Side Chains at the Interface: Designing a Minibinder for a HIRAN Domain-Containing Protein

The target is a HIRAN domain-containing protein from Microbacteriaceae.

Target sequence: MWPFKRRRAASSVPVGAVDLRGLESTRVRVKGTAHYVAQELRESMGGPVYVLRREPGNPHDGWALAVWWGEQRVGYVSAAKAAALSPLLDRVGDTFVVSGMGAYTNSTRLWVDLPKVPALRAFVGSRSVGGSSTF
Starting binder, the first incumbent: EPEYSEEGFEELDDKMPELRELARKKGPETEEEVREILAEVYGREPSYDQMDIFYQIVKKPLA

Every structure and every outcome below is a model's prediction; none has been measured in an experiment.

1. Problem: Binder residue P2 sits in the loop that leads into helix 1, where it only grazes R121 of the target. The edit is P2I, which swaps a rigid proline for a larger, more flexible hydrophobic side chain. Does P2I reduce the binder's affinity for the target?
Solution: No, predicted affinity seems to increase, and P2I joins the incumbent. The new I2 still does no more than graze the target's R121, so the contacts do not explain the gain. An effect on the binder's own loop is possible, but nothing here shows it.

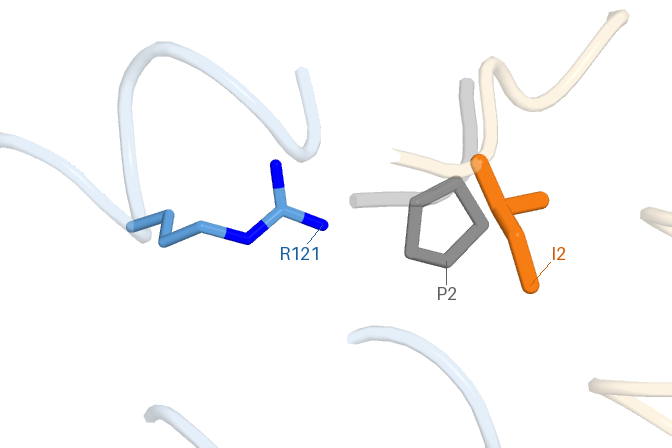
Close-up of P2I beside the target's R121, with the old side chain in gray, the new one in orange and the target in blue. Dashes in these pictures mark polar contacts in a single prediction; the text follows the consensus of the predictions, so the two can differ.

2. Problem: Binder residue Q56, on helix 3, makes a hydrogen bond through its backbone to W63 of the target. The edit is Q56W, which puts a large aromatic ring in place of a mid-sized polar side chain. Is binding to the target enhanced by the Q56W variant?
Solution: No, it is predicted to be greatly diminished, and Q56 stays. The model no longer settles on a trustworthy pose, so W56 has no contacts that can be read. Because the original bond comes from the backbone, the side chain's chemistry is not what made it; the likelier trouble is the bulk of tryptophan at a close approach.

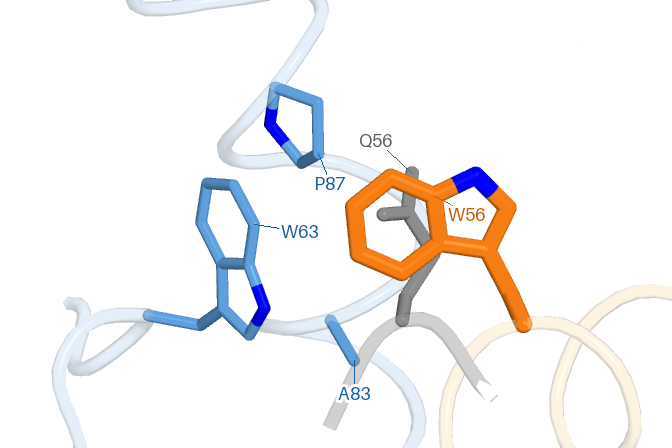
Close-up of Q56W with the target's W63, A83 and P87.

3. Problem: Binder residue R20, toward the end of helix 1, forms a salt bridge with D61 of the target. The edit is R20E, which turns a positive side chain into a negative one. Any binding penalty from R20E?
Solution: Yes, a large penalty is predicted, and the incumbent keeps R20. The variant's placement on the target is too uncertain to interpret. Charge offers a simple reason: glutamate would face the target's D61 with the same sign, so an attraction probably becomes a repulsion.

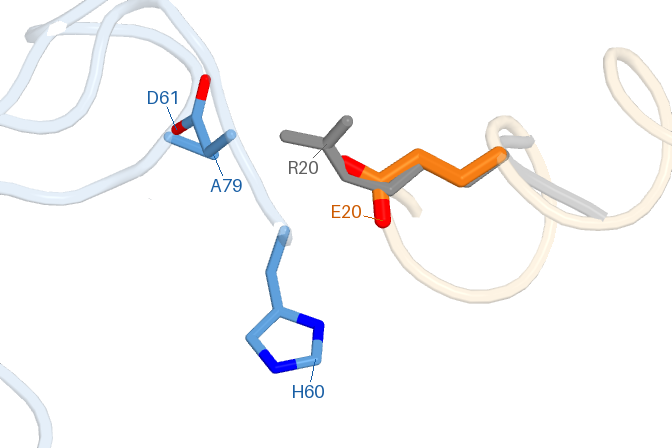
Close-up of R20E, the variant laid onto the earlier design's pose, with the target's H60, D61 and A79.

4. Problem: Binder residue K60, in the loop after helix 3, lies against G62 and W63 of the target. It also sits near the target's R54, which carries the same positive charge. The edit is K60I, which removes the binder's charge and leaves a branched hydrophobic side chain. Does K60I reduce the binder's affinity for the target?
Solution: Yes, predicted affinity seems to decrease, and by a wide margin, so K60 remains. I60 keeps its contact with the target's W63 but loses the one with G62, while the binder's E1 now also rests against R121. Relieving a like-charge pair might have been expected to help, so the contacts leave most of this loss unexplained.

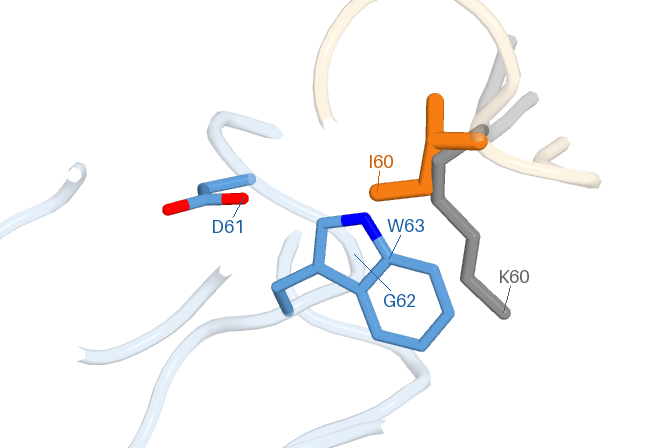
Close-up of K60I with the target's D61, G62 and W63.

5. Problem: Binder residue M16, midway along helix 1, rests against A79 of the target. The edit is M16L, which exchanges a long, flexible hydrophobic side chain for a shorter, branched one. Is binding to the target enhanced by the M16L variant?
Solution: No, the model expects it to be much diminished, and M16 is retained. L16 still touches the target's A79, though the binder's L62 lets go of D61 some distance away. Both residues are hydrophobic, so the difference may lie in shape and reach, but the contacts give only weak support for that.

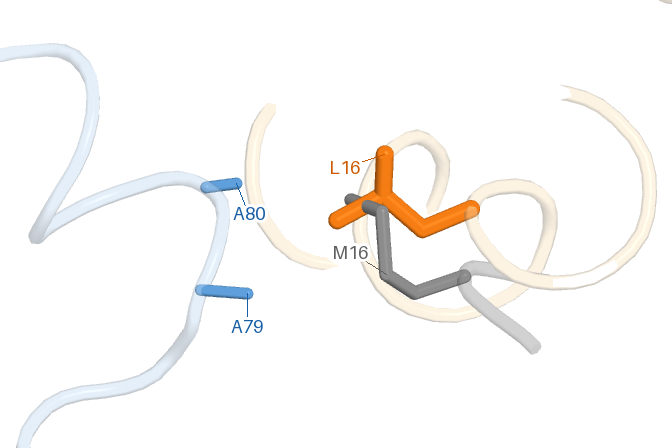
Close-up of M16L with the target's A79 and A80.

6. Problem: Binder residue F9, on helix 1, lays its aromatic ring against A80, K81 and A84 of the target. The edit is F9E, which replaces that ring with a negatively charged side chain. Any binding penalty from F9E?
Solution: Yes, a heavy one is predicted, and F9 stays in the incumbent. No reliable pose emerges for the variant, so its contacts cannot be described. Glutamate could in principle attract the target's K81, but it gives up the hydrophobic surface that suits the two alanines, and that loss probably matters more.

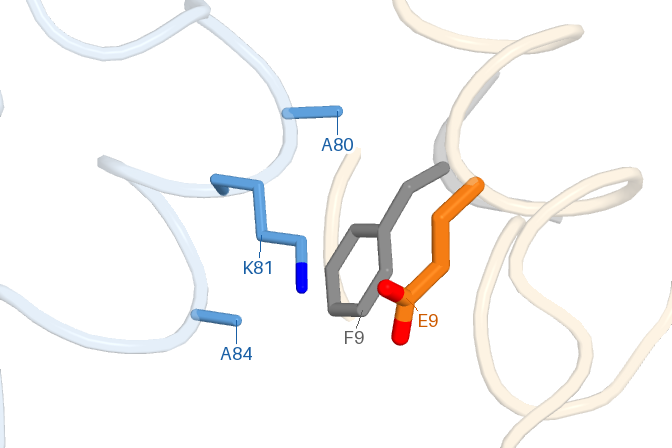
Close-up of F9E, the variant laid onto the earlier design's pose, with the target's A80, K81 and A84.

7. Problem: Binder residue L62, next to the end of the chain, leans on D61 of the target. The edit is L62K, which offers a positive charge near that acidic residue. Does L62K reduce the binder's affinity for the target?
Solution: No, predicted affinity seems steady, and with no gain to show, the edit is not carried forward. K62 holds no lasting contact with the target. Its neighbor P61 picks up the target's G62 and W63, while K60 loses those same two and moves away from R54. This exchange between neighbors may be why the result is level.

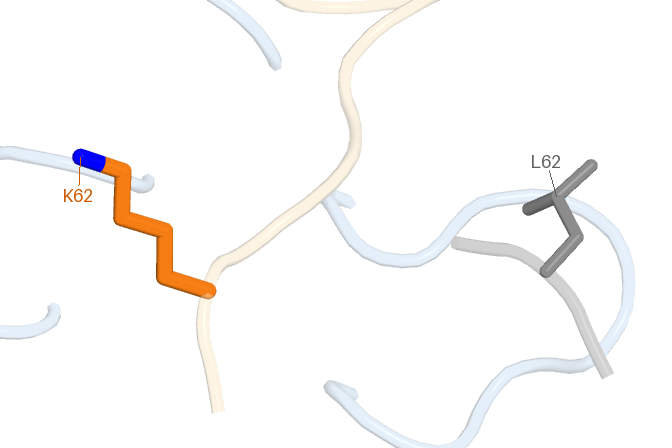
Close-up of L62K, the old binder laid onto the new pose, with no target residue near enough to be drawn.

8. Problem: The same binder residue, L62, is in its original state again, touching D61 of the target. The edit is L62F, which brings in a flat aromatic ring. Is binding to the target enhanced by the L62F variant?
Solution: No, it is predicted to be diminished, and L62 is kept. F62 shifts its contact from the target's D61 to P59. Elsewhere the binder's R20 packs against D61, and Q56 gains contact with W63 and P87. These additions do not account for a poorer result; perhaps the larger ring is awkward to fit at this spot.

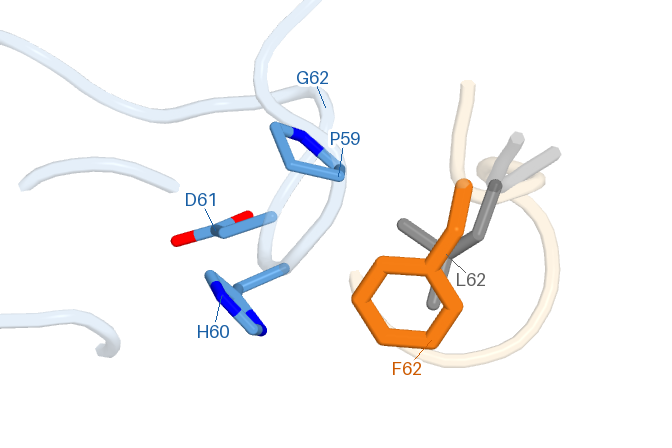
Close-up of L62F with the target's P59, H60, D61 and G62.

9. Problem: Binder residue A63 is the last in the chain, and its small side chain only just reaches P59 of the target. The edit is A63K, which adds length and a positive charge. Any binding penalty from A63K?
Solution: Yes, a large penalty is predicted, so A63 stays. K63 finds no lasting partner on the target, although the binder's L62 gains contact with H60. A long charged side chain without a partner brings no evident benefit, but the contacts do not show why the cost should be so high.

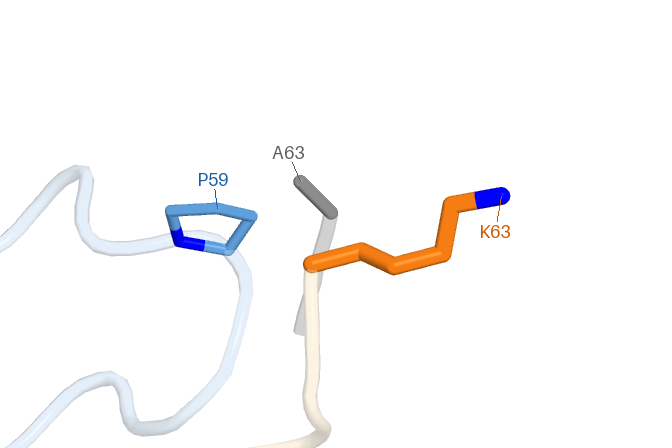
Close-up of A63K with the target's P59.

10. Problem: Binder residue I53, on helix 3, packs against A80 of the target. The edit is I53V, which trims the side chain slightly while keeping it branched and hydrophobic. Does I53V reduce the binder's affinity for the target?
Solution: No, predicted affinity seems to increase, and the incumbent now carries both P2I and I53V. V53 keeps the contact with the target's A80. The slightly smaller side chain may simply fit better beside that alanine, an inference the unchanged contact allows but does not prove.

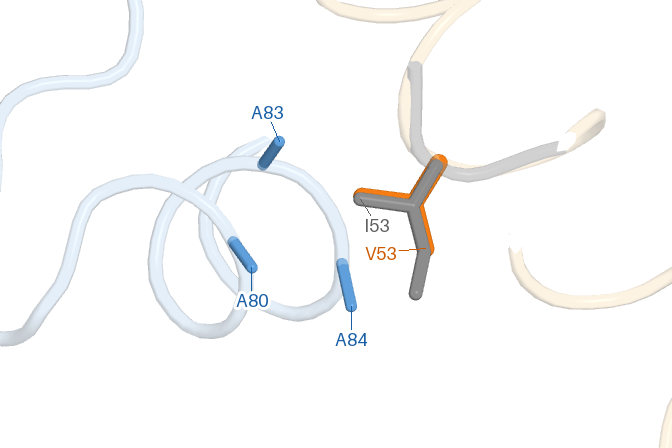
Close-up of I53V with the target's A80, A83 and A84.

11. Problem: Binder residue E1, the first in the chain, forms a salt bridge with R121 of the target. The edit is E1Q, which keeps the side chain's size but removes its charge. Is binding to the target enhanced by the E1Q variant?
Solution: No, it is predicted to be essentially unaltered, and E1 is retained. Q1 keeps no steady contact with the target, so the salt bridge is gone. Its loss costs little in the prediction, perhaps because a charge pair at a chain's end tends to be mobile and exposed to water.

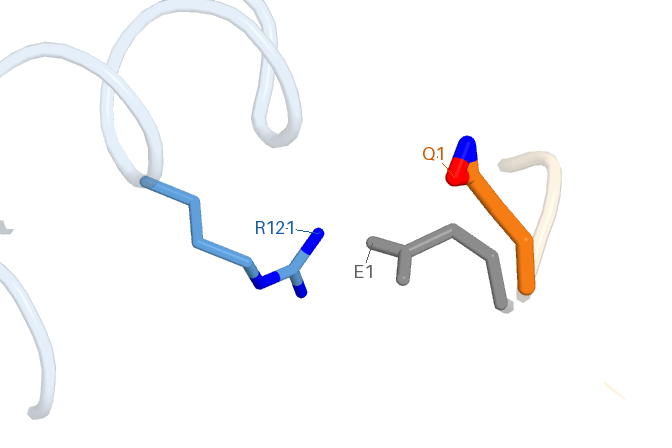
Close-up of E1Q with the target's R121.

12. Problem: Binder residue L62 again starts from its contact with D61 of the target. The edit is L62Y, an aromatic ring like that of phenylalanine but with a polar hydroxyl group. Any binding penalty from L62Y?
Solution: Yes, a penalty is predicted, and leucine stays. Y62 reaches more of the target than leucine did, touching P59, H60 and D61, and the binder's R20 gains a hydrogen bond to the backbone of H60. More contacts do not bring a better result here. As with L62F, the size of the ring may be the difficulty.

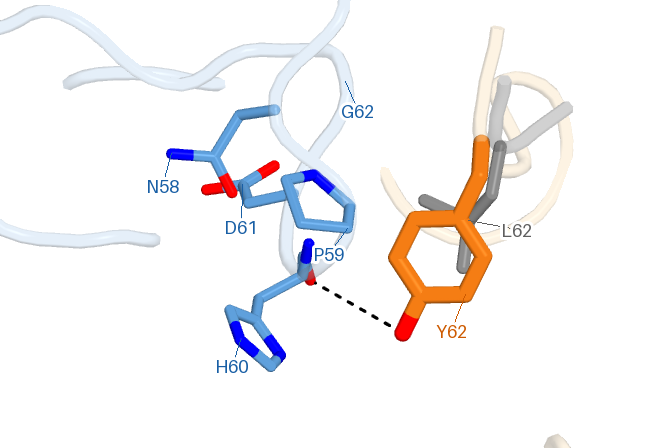
Close-up of L62Y with the target's N58, P59, H60, D61 and G62.

13. Problem: Binder residue E21 follows R20 on helix 1 but has no steady contact with the target. The edit is E21A, which removes a negative charge and most of the side chain. Does E21A reduce the binder's affinity for the target?
Solution: No, predicted affinity seems steady, and the incumbent is unchanged. A21 has no steady contact either. A side chain that does not engage the target can plausibly be shortened without much effect on binding.

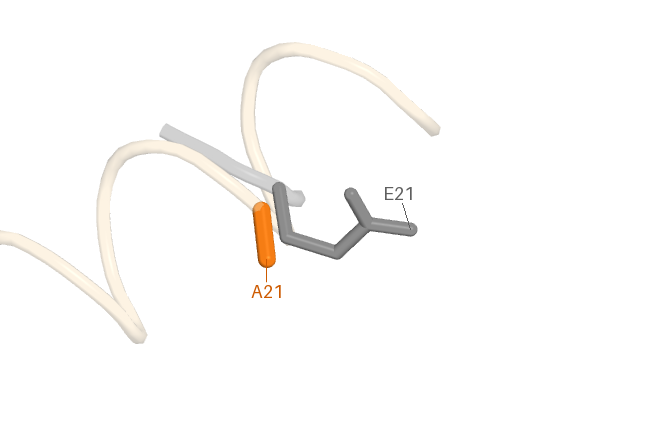
Close-up of E21A, where no target residue is near enough to be drawn.

14. Problem: Binder residue E6, near the start of helix 1, forms a salt bridge with K81 of the target. The edit is E6D, which preserves the negative charge on a shorter side chain. Is binding to the target enhanced by the E6D variant?
Solution: No, the prediction is for greatly diminished binding, and E6 stays. D6 still forms the salt bridge with the target's K81, so a lost charge pair cannot be the reason. The shorter reach of aspartate may suit this place less well, though the contacts do not show how.

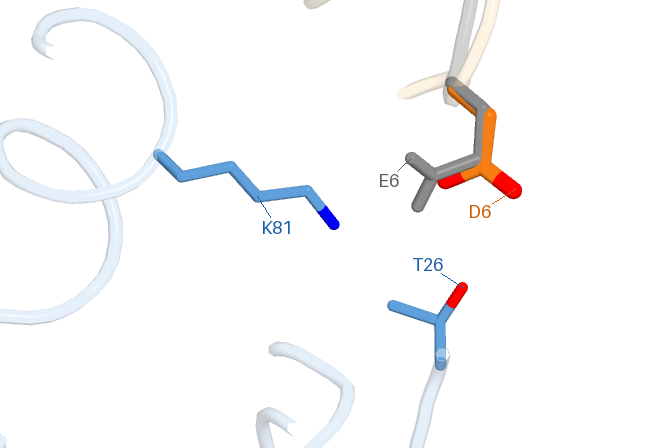
Close-up of E6D with the target's T26 and K81.

15. Problem: Binder residue E1 still holds its salt bridge with R121 of the target. The edit is E1D, the same shortening by one carbon, now at the chain's first position. Any binding penalty from E1D?
Solution: None is predicted, and no bonus either, so E1 remains. D1 keeps the salt bridge and also packs against the target's R121. Since E1Q came out level too, this position seems tolerant of changes in both length and charge.

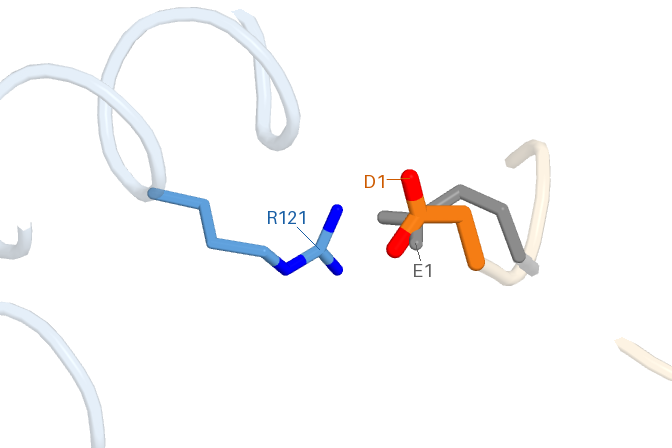
Close-up of E1D with the target's R121.

16. Problem: Binder residue F9 continues to cover A80, K81 and A84 of the target. The edit is F9L, which stays hydrophobic but gives up the aromatic ring. Does F9L reduce the binder's affinity for the target?
Solution: Yes, predicted affinity seems to decrease sharply, and F9 is kept. L9 still meets the target's K81 and A84 but loses A80. Other binder residues shift as well: I2, Y4 and E10 gain contacts with R121, A84 and K81 respectively, while E6 loses K81 and L62 loses D61. Leucine's smaller surface probably covers this patch less completely.

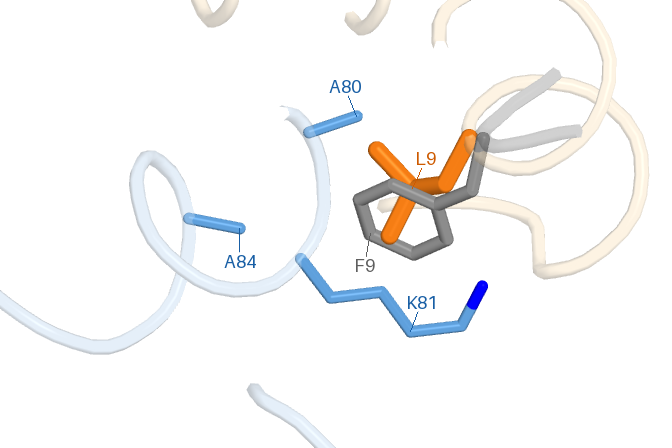
Close-up of F9L with the target's A80, K81 and A84.

17. Problem: The edit is F9E once more, this time in an incumbent that carries V53 rather than I53. F9 has the same three target neighbors as before: A80, K81 and A84. Is binding to the target enhanced by the F9E variant?
Solution: No, it is again predicted to be greatly diminished, and F9 stays. As before, the model gives no pose firm enough to read. The change on helix 3 does not rescue a charged side chain here, which fits the idea that this patch needs hydrophobic cover.

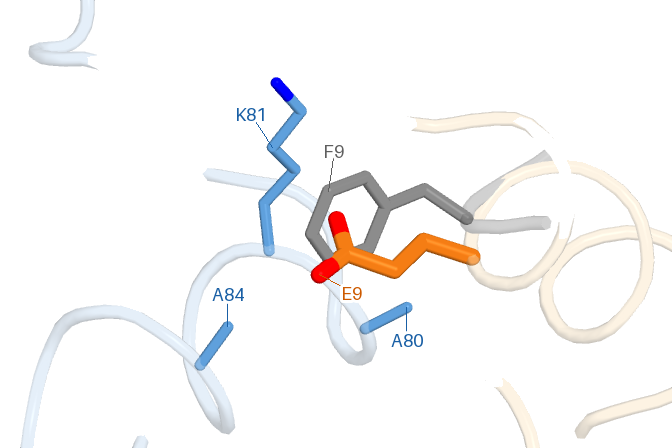
Close-up of F9E in the later incumbent, the variant laid onto the earlier design's pose, with the target's A80, K81 and A84.

18. Problem: Binder residue E36 lies on helix 2 and makes no steady contact with the target. The edit is E36R, a full reversal of charge. Any binding penalty from E36R?
Solution: None is predicted, and no bonus either, so E36 stays. R36 does not engage the target. The binder's M16 gains contact with A80 and R20 packs against D61, yet neither shift moves the outcome. Distance from the interface is the likely reason that even a reversed charge matters so little.

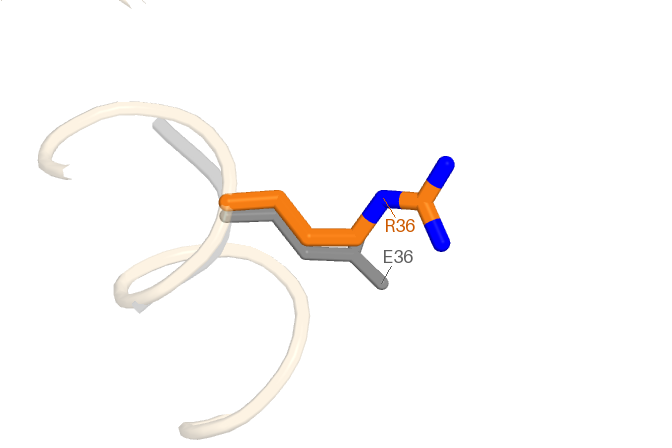
Close-up of E36R, where no target residue is near enough to be drawn.

19. Problem: Binder residue D13, on helix 1, uses its side chain to hydrogen-bond with S78 of the target and with the backbone of A79 and A80, and it also packs against A80. The edit is D13A, which removes the polar group. Does D13A reduce the binder's affinity for the target?
Solution: Yes, predicted affinity seems to decrease greatly, and D13 stays. The variant has no dependable pose. Alanine's side chain cannot form hydrogen bonds, so losing that whole set is a plausible cause.

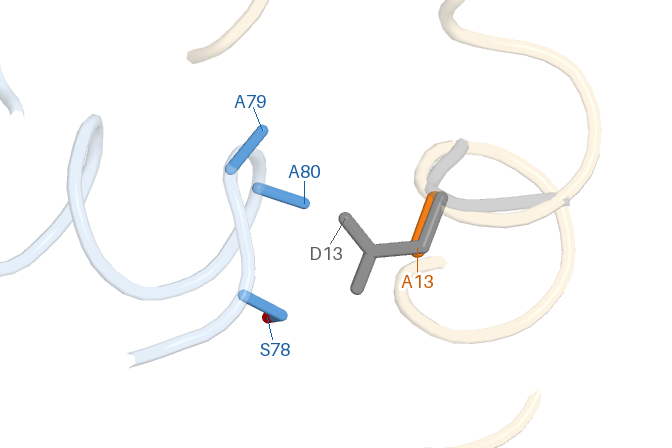
Close-up of D13A, the variant laid onto the earlier design's pose, with the target's S78, A79 and A80.

The last incumbent is the best design overall. It differs from the starting binder by P2I + I53V and is predicted to bind far better than that start.

Final binder: EIEYSEEGFEELDDKMPELRELARKKGPETEEEVREILAEVYGREPSYDQMDVFYQIVKKPLA

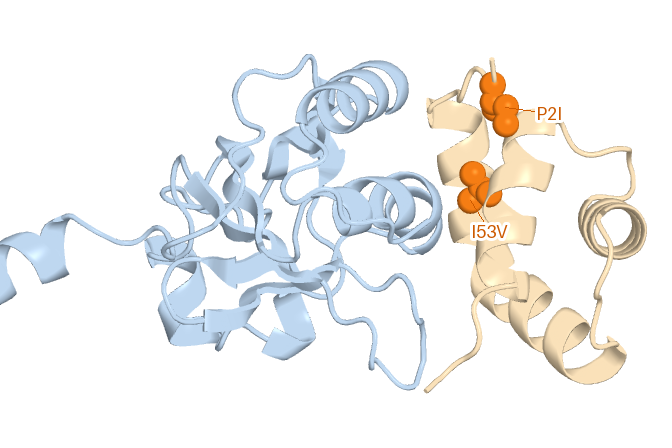
The whole final complex, with the target in pale blue, the binder in pale orange and the side chains that differ from the start shown as orange spheres.

What this target wants from a binder, as far as the predictions go, is a well-matched helix 1. Position 9 favors phenylalanine against the target's A80, K81 and A84; leucine and glutamate both fare much worse. Position 13 favors aspartate, whose side chain bonds with S78 and the backbone beside it. Position 20 favors a positive charge facing D61, and a negative one should be avoided. Position 6 favors glutamate over aspartate even though both pair with K81, and position 16 favors methionine over leucine, for reasons the contacts leave open.

On helix 3, position 53 favors a compact, branched hydrophobic residue beside A80, with valine ahead of isoleucine. Position 56 should not take a tryptophan where the backbone meets W63. In the closing loop, lysine at 60 and alanine at 63 are favored over the single alternative tried at each. Position 62 accepts leucine or lysine about equally, while aromatic rings do worse despite the contacts they make.

The chain's first residue is forgiving, as are positions 21 and 36, which lie away from the target. Isoleucine at position 2 is favored over proline, with no clear cause. The broader lesson is that keeping a contact, or adding several, does not guarantee a better prediction: size and fit appear to count as well as charge.